# Nanobody substitutions at a surface of the bleomycin resistance protein

A tyrosine is the only aromatic residue in the site considered here on the bleomycin resistance protein. It belongs to a helical stretch rich in small side chains, with aspartates at one end and arginines on the neighbouring strands and loops. All structures and effects described below are computed, and none rests on a binding measurement.

Target sequence: MSTHRNLTDQTIPILPSRSIAQTLAFYRRLGFEGDAHPHDAGYAIVRRGDVELHFFAHPDLDPAACYAGCYLRVGDVDGIYAAMQVAALPQRGIPRIDPVRDKPWGMREFAIVDESGNLLRIGQVTADD

Starting nanobody: AVQLQASGGGFVQPGGSLRLSCAASGFTFSIELMGWFRQAPGKEREFVSAIFWKRDKPYYADSVKGRFTISRDNSKNTVYLQMNSLRAEDTATYYCAAIEVDDDDDDSGYDETYWGQGTQVTVSS

The two are predicted to dock like this:
Amino acid sequence: MSTHRNLTDQTIPILPSRSIAQTLAFYRRLGFEGDAHPHDAGYAIVRRGDVELHFFAHPDLDPAACYAGCYLRVGDVDGIYAAMQVAALPQRGIPRIDPVRDKPWGMREFAIVDESGNLLRIGQVTADD
Amino acid sequence: AVQLQASGGGFVQPGGSLRLSCAASGFTFSIELMGWFRQAPGKEREFVSAIFWKRDKPYYADSVKGRFTISRDNSKNTVYLQMNSLRAEDTATYYCAAIEVDDDDDDSGYDETYWGQGTQVTVSS
């Protein structure tokens, strides 16, 4: 049980953050749980279900120039989209939430841009047949 | 302009029930989602329940699953929240919200979120 988990390879995004404290608050509003690393206040770890994200401090980051991001493949994109409305994010600018849509590449997805300018695409495979 | 009229709040004892309603009017485009959010004094607003209009599929926060039921009447553009087995922790102002979307597939991705004025739910012995 625990030995199998210790051998499982994973990839975890590490994204820049203008403020670790503000980023933690932002992601908690989106339903993530997490904290700054106990030995490095400039590093944060957050989780939502099976999704894990890390952040490193970059206080000089210009959000409009941020190129960082990741894709979160999820099992229930509509449920996540509905729950994340609690954050009352604007539909334009930084931060924002883009509308959930069926995309021509076989995904139903939406996007979050966080306060540091990171782009999170959150999608679910639209299985036909 | 989009207007949301929420009603049905009140005072109830623990274990009791209330039914909230929210009627929407004034849309230029289509409703994507309607739902309920709540905020207790000194706390952040939290998601309660929502329903996608076209899919007719409900979603619930873990704290209310099994106790609350969201439903819609498409002919009246109205969403309902049946709240059963109420607890003191459910005491809050309950806000109805709606997301209006332009069905066009342009890059603007038009979305506008509208909030109602809220209705008070108080659960106390």

Numbering is sequential along each chain and follows no antibody scheme. In the starting model, the binder's Phe52 and Asp111 meet this tyrosine, target Tyr81, while its framework residues Phe37 and Phe47 cover the helix beyond. Each mutant is made from, and compared with, the best design so far, called the incumbent.

## 1. F52Y

F52Y adds a hydroxyl to a CDR2 ring that lies against target Asp78, Tyr81 and Val100. The result is a large predicted gain, and the mutant becomes the incumbent. Tyr52 keeps only Asp78 of those partners, but forms a hydrogen bond to its backbone. This directional bond probably anchors CDR2 better than the broader nonpolar contact does.

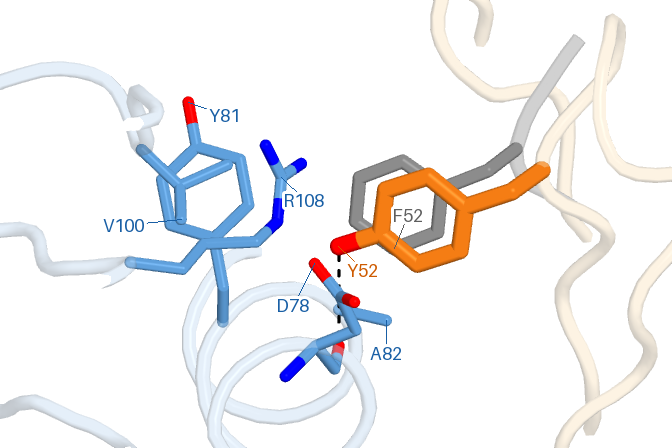
F52Y, with the old side chain in gray, the new one in orange and target residues, including Asp78, Tyr81 and Val100, in blue. Each close-up shows one of several predicted models, with close polar atoms joined by dashes; the discussion ignores those that don't recur across predictions.

## 2. Y52F and D111W

Y52F removes the hydroxyl bonded to target Asp78. D111W replaces a CDR3 aspartate that pairs with target Arg101, touches Pro99 and bonds through its backbone to Gln91. Together they are predicted to be damaging, so the incumbent stands. Phe52 recovers its earlier contacts, and Trp111 spreads over target Gln91, Ile97, Asp98 and Pro99. The added packing apparently fails to repay the lost polar bonds.

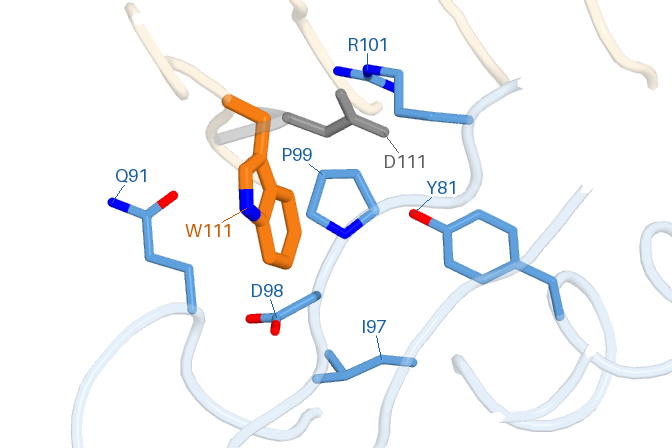
D111W beside target Gln91, Ile97, Asp98, Pro99 and Arg101.

## 3. D106Y and D107M

In CDR3, D106Y alters a residue whose backbone bonds to target Arg101, and D107M one with no lasting target contact. A large predicted loss follows, and neither is kept. The mutant cannot be placed reliably on the target, so contacts offer no explanation. Trading two acids for bulky, uncharged groups may change the loop's shape or weaken its attraction to the target's arginines.

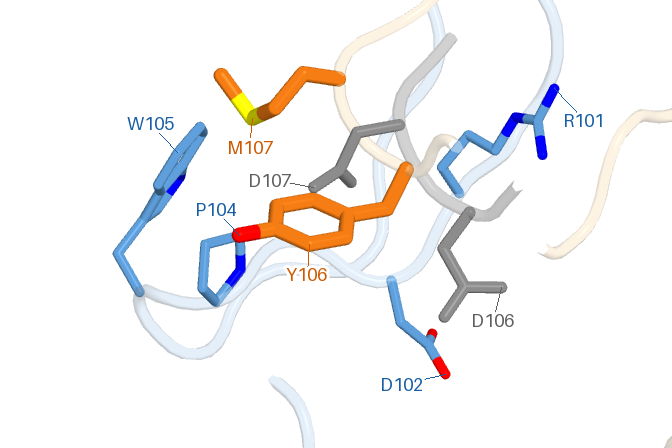
D106Y and D107M near target Arg101, Asp102, Pro104 and Trp105.

## 4. E32L and S108D

E32L replaces a CDR1 glutamate that in the incumbent only grazes target Arg108, while S108D replaces a CDR3 serine in marginal contact with target Arg101. The pair is predicted to be advantageous, and both are carried forward. Leu32 brushes target Tyr81, Asp108 finds no regular partner, and binder Lys57 gains a salt bridge to target Asp76. Leucine may suit the aromatic surface, or the acid its basic surroundings, but their contributions cannot be separated.

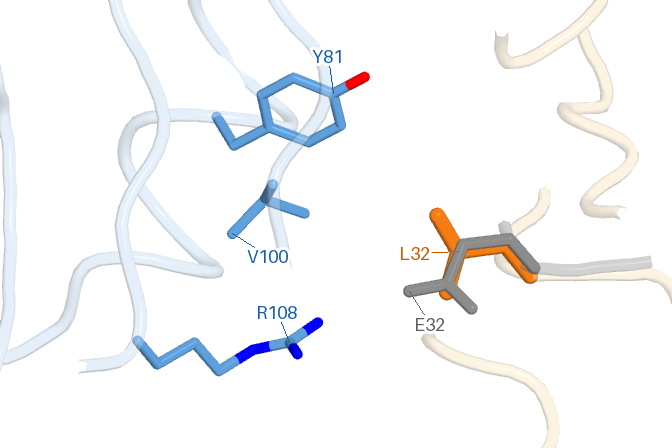
E32L with target Tyr81, Val100 and Arg108.

## 5. Y52W and I99Y

Y52W enlarges the residue bonded to target Asp78, and I99Y enlarges a CDR3 side chain resting on target Gln85. This combination is predicted to be severely damaging and is set aside. No dependable complex emerges from the modelling. Tryptophan lacks the tyrosine hydroxyl, and either new ring might crowd the target helix.

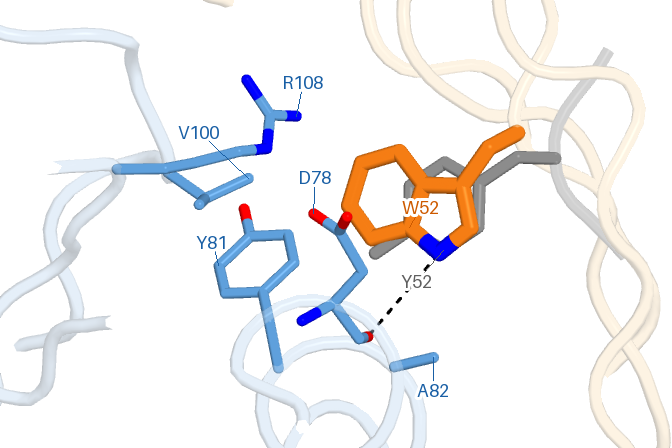
Y52W among target Asp78, Tyr81, Ala82 and Val100.

## 6. Y52F and D111W with Leu32 and Asp108

Y52F and D111W recur on the newer incumbent, where Tyr52 still bonds to target Asp78, and Asp111 has a hydrogen bond to target Tyr81 alongside its contacts with Gln91, Pro99 and Arg101. This time the predicted loss is large, and the incumbent is retained. Trp111 reaches only target Gln91 and Pro99, while Phe52 packs as before. Both backgrounds suggest that polar bonding matters at one or both positions.

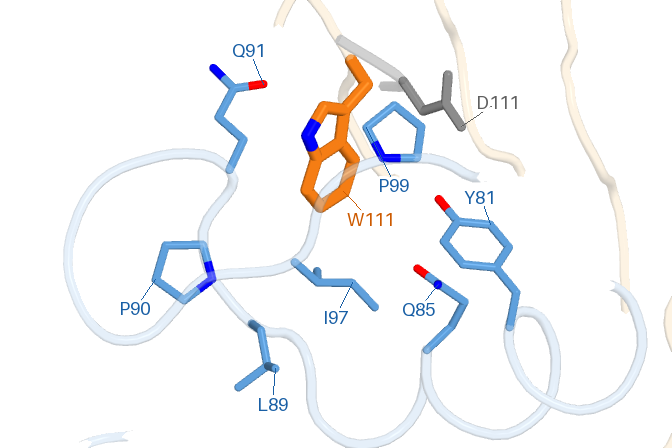
D111W with target Tyr81, Gln91, Ile97 and Pro99.

## 7. G109M and Y110L

Within CDR3, G109M adds a side chain to a glycine that skims target Pro99 and Arg101, and Y110L removes a ring lying on target Gln91. The mutant incurs a large predicted loss and is dropped. Met109 nevertheless makes a backbone hydrogen bond to target Arg101, and Leu110 meets target Gln91 and Arg92. These local contacts do not explain the result; the cost may lie in lost glycine flexibility or in the broken bridge between binder Lys57 and target Asp76.

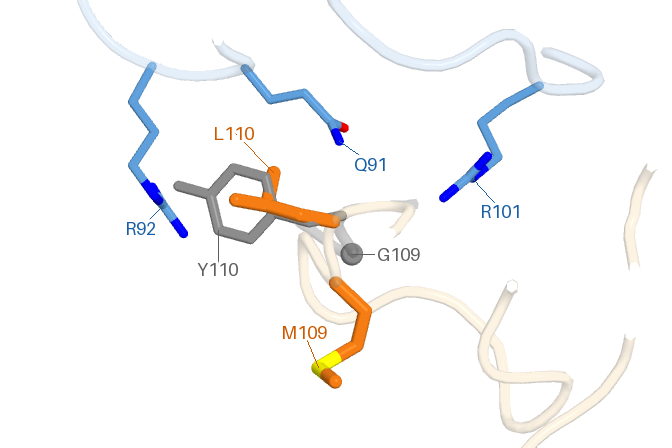
G109M and Y110L beside target Gln91, Arg92 and Arg101.

## 8. L33I and D111G

L33I reshapes a CDR1 side chain touching target Tyr81, while D111G removes the carboxylate that engages target Tyr81 and Arg101. The outcome is a predicted loss, leaving the incumbent in place. Ile33 shifts to target Ala82, and Gly111 makes only faint contact with target Gln91 and Arg92. Losing the aspartate's bonds is a plausible cause, although L33I may contribute.

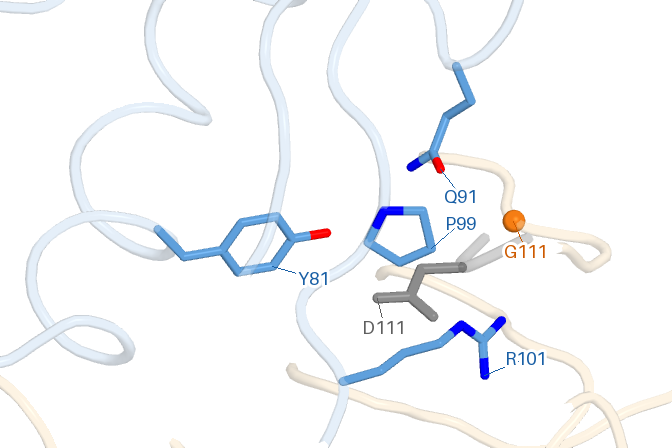
D111G near target Tyr81, Gln91, Pro99 and Arg101.

## 9. K57N and V101D

K57N replaces the CDR2 lysine paired with target Asp76, and V101D puts a charge at a CDR3 position lightly touching target Arg101. The predicted loss is large, and both are discarded. Neither new residue holds a target contact, and binder Tyr59 loses its hydrogen bond to target Asp76. A looser hold on that aspartate, or the cost of an unpaired acid near the interface, could be responsible.

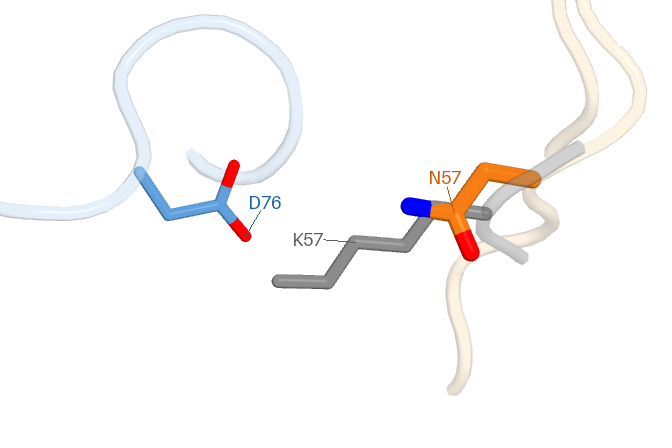
K57N and target Asp76.

## 10. P58I

P58I changes a CDR2 proline that has no persistent contact with the target. It is predicted to be highly damaging and is not retained. The modelling gives no trustworthy arrangement of the two proteins. Because proline restricts the backbone, its role may be to position the neighbouring binder residues Lys57 and Tyr59.

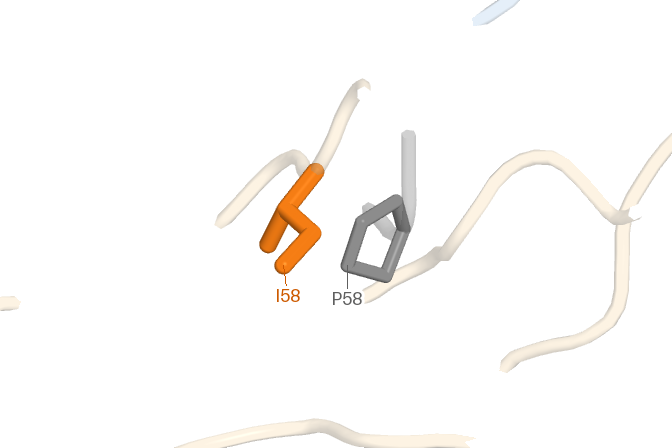
P58I, with no target residue close enough to be drawn.

## 11. Y52H and Y59K

Y52H and Y59K replace two CDR2 tyrosines, the first bonded to target Asp78, the second bonded to target Asp76 and lying across Asp76, Asp78 and Gly79. The incumbent survives, as the mutant shows a large predicted loss. Its binding geometry is unresolved. Histidine may be too short to reach the target backbone, and lysine, although complementary in charge, lacks a flat face to lay over the glycine.

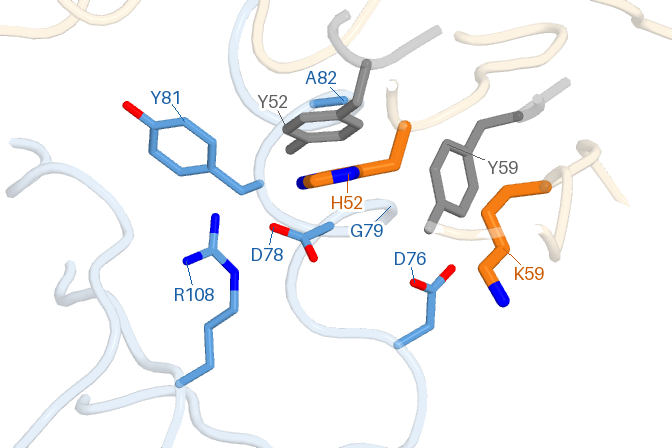
Y52H and Y59K with target Asp76, Asp78, Gly79 and Tyr81.

## 12. L32I

L32I moves the branch point of the CDR1 side chain that brushes target Tyr81. The substitution is predicted to be strongly damaging, so leucine stays. There is no reliable complex from which to read contacts. Since both residues are hydrophobic and equal in size, shape is the likely issue: branching next to the backbone may disturb the loop.

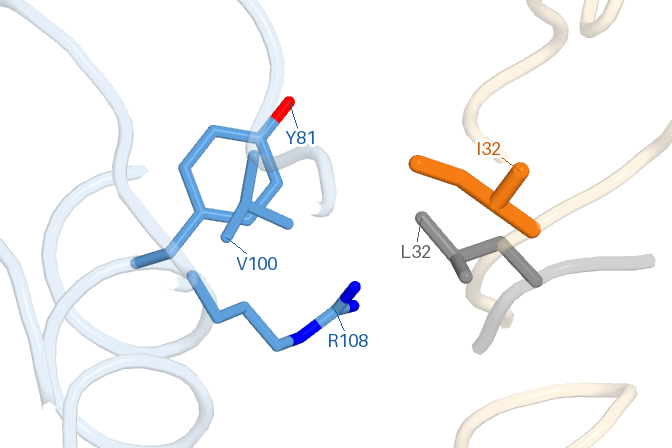
L32I beside target Tyr81, Val100 and Arg108.

## 13. R55D

R55D reverses the charge of a CDR2 residue that lies against target Asp78 and forms a salt bridge with it. A predicted gain results, making this mutant the incumbent. Asp55 has no stable target partner, and binder Lys57 and Tyr59 release target Asp76. Meanwhile, binder Leu32 and Ile99 settle against target Tyr81, and Asp111 against target Gln91. Arg55 is close to target Arg108 in the starting model, so relief of like-charge repulsion may permit this resettling.

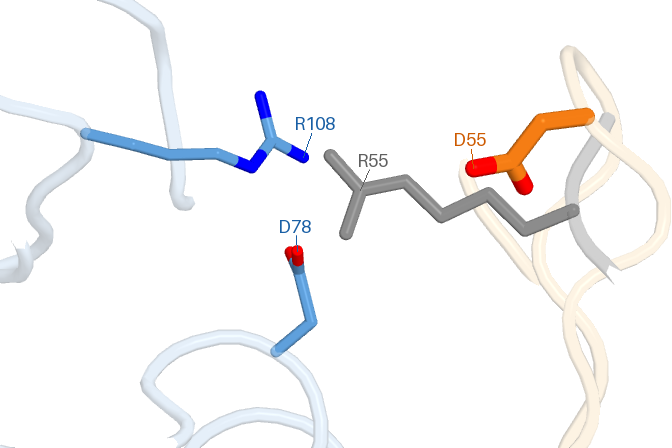
R55D with target Asp78 and Arg108.

## 14. T113L

T113L removes a CDR3 threonine that forms a hydrogen bond with target Gln91. It is predicted to be tolerated, with no clear change, and the incumbent keeps threonine. Leu113 rests on target Ala88. Binder Leu32, Leu33 and Ile99 lose their packing with target Tyr81, while Asp111 regains its hydrogen bond to that residue. These exchanges appear to balance.

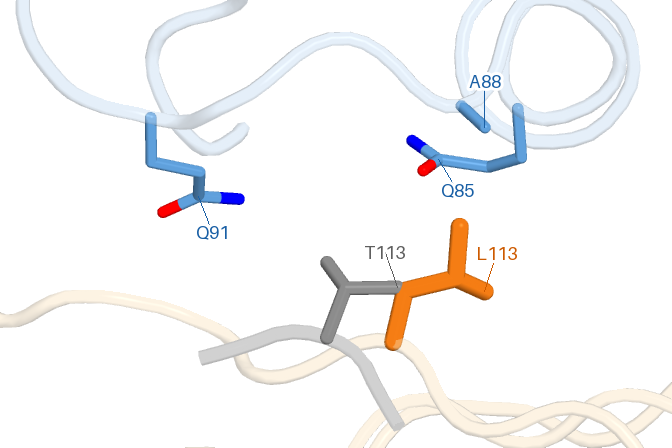
T113L near target Gln85, Ala88 and Gln91.

## 15. E112N

E112N neutralises the CDR3 glutamate that forms a salt bridge with target Arg92. The prediction is essentially unchanged, and the substitution is not adopted. Asn112 makes no sustained target contact, although binder Tyr110 now meets target Arg92. The bridge may contribute little, as is common for exposed ion pairs, or nearby adjustments may compensate.

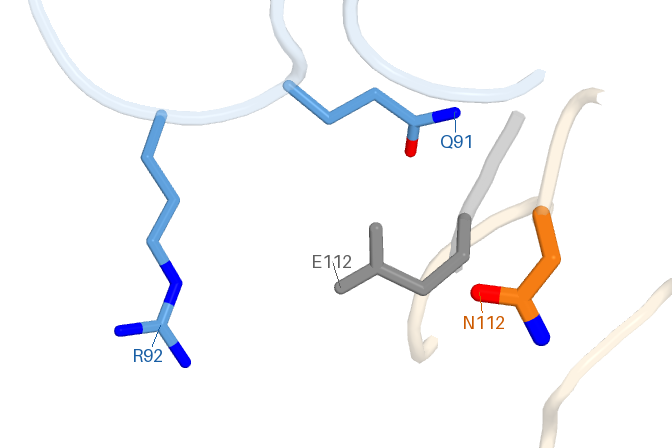
E112N beside target Gln91 and Arg92.

## The preferred design and the target's requirements

The best design overall is mutant 13, which carries E32L, F52Y, R55D and S108D. It represents a large predicted gain over the start, and its interface is modelled with confidence.

Final nanobody: AVQLQASGGGFVQPGGSLRLSCAASGFTFSILLMGWFRQAPGKEREFVSAIYWKDDKPYYADSVKGRFTISRDNSKNTVYLQMNSLRAEDTATYYCAAIEVDDDDDDDGYDETYWGQGTQVTVSS

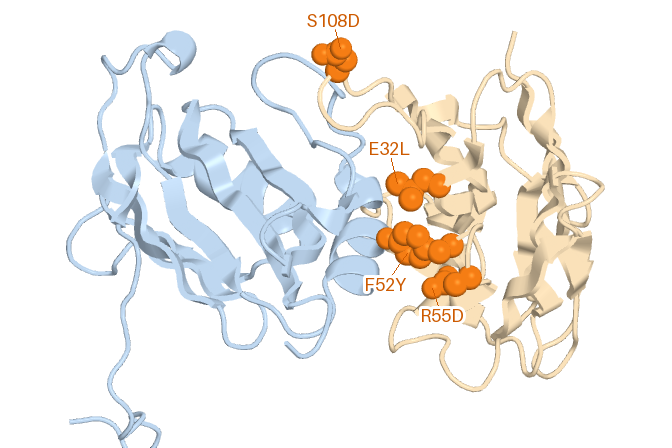
The final complex, with the target in pale blue, the binder in pale orange and side chains that differ from the start as orange spheres.

The predictions favor a largely hydrophobic cover for the target helix. Binder Leu32, Leu33 and Ile99 surround target Tyr81, while Phe47 covers target Ala82 and Ala83, Phe37 meets target Gln85 and Val86, and Tyr59 lies over target Asp78 and Gly79. The best-supported single choice is tyrosine at binder position 52, whose hydroxyl can reach the backbone of target Asp78.

Toward the target's loops, the predictions favor aspartate at binder position 111, which pairs with target Arg92 in the final model, although it is never varied alone. Binder position 55 fares better with aspartate than arginine, while positions 112 and 113 tolerate asparagine and leucine respectively, so a modelled salt bridge or hydrogen bond is not always worth preserving.

Isoleucine is disfavored in place of binder Leu32 or Pro58. On the weaker evidence of paired substitutions, the predictions also argue against larger rings at binder positions 52 and 99, bulky residues in place of Asp106, Asp107 and Gly109, and the replacements tried at Lys57, Tyr59, Val101 and Tyr110.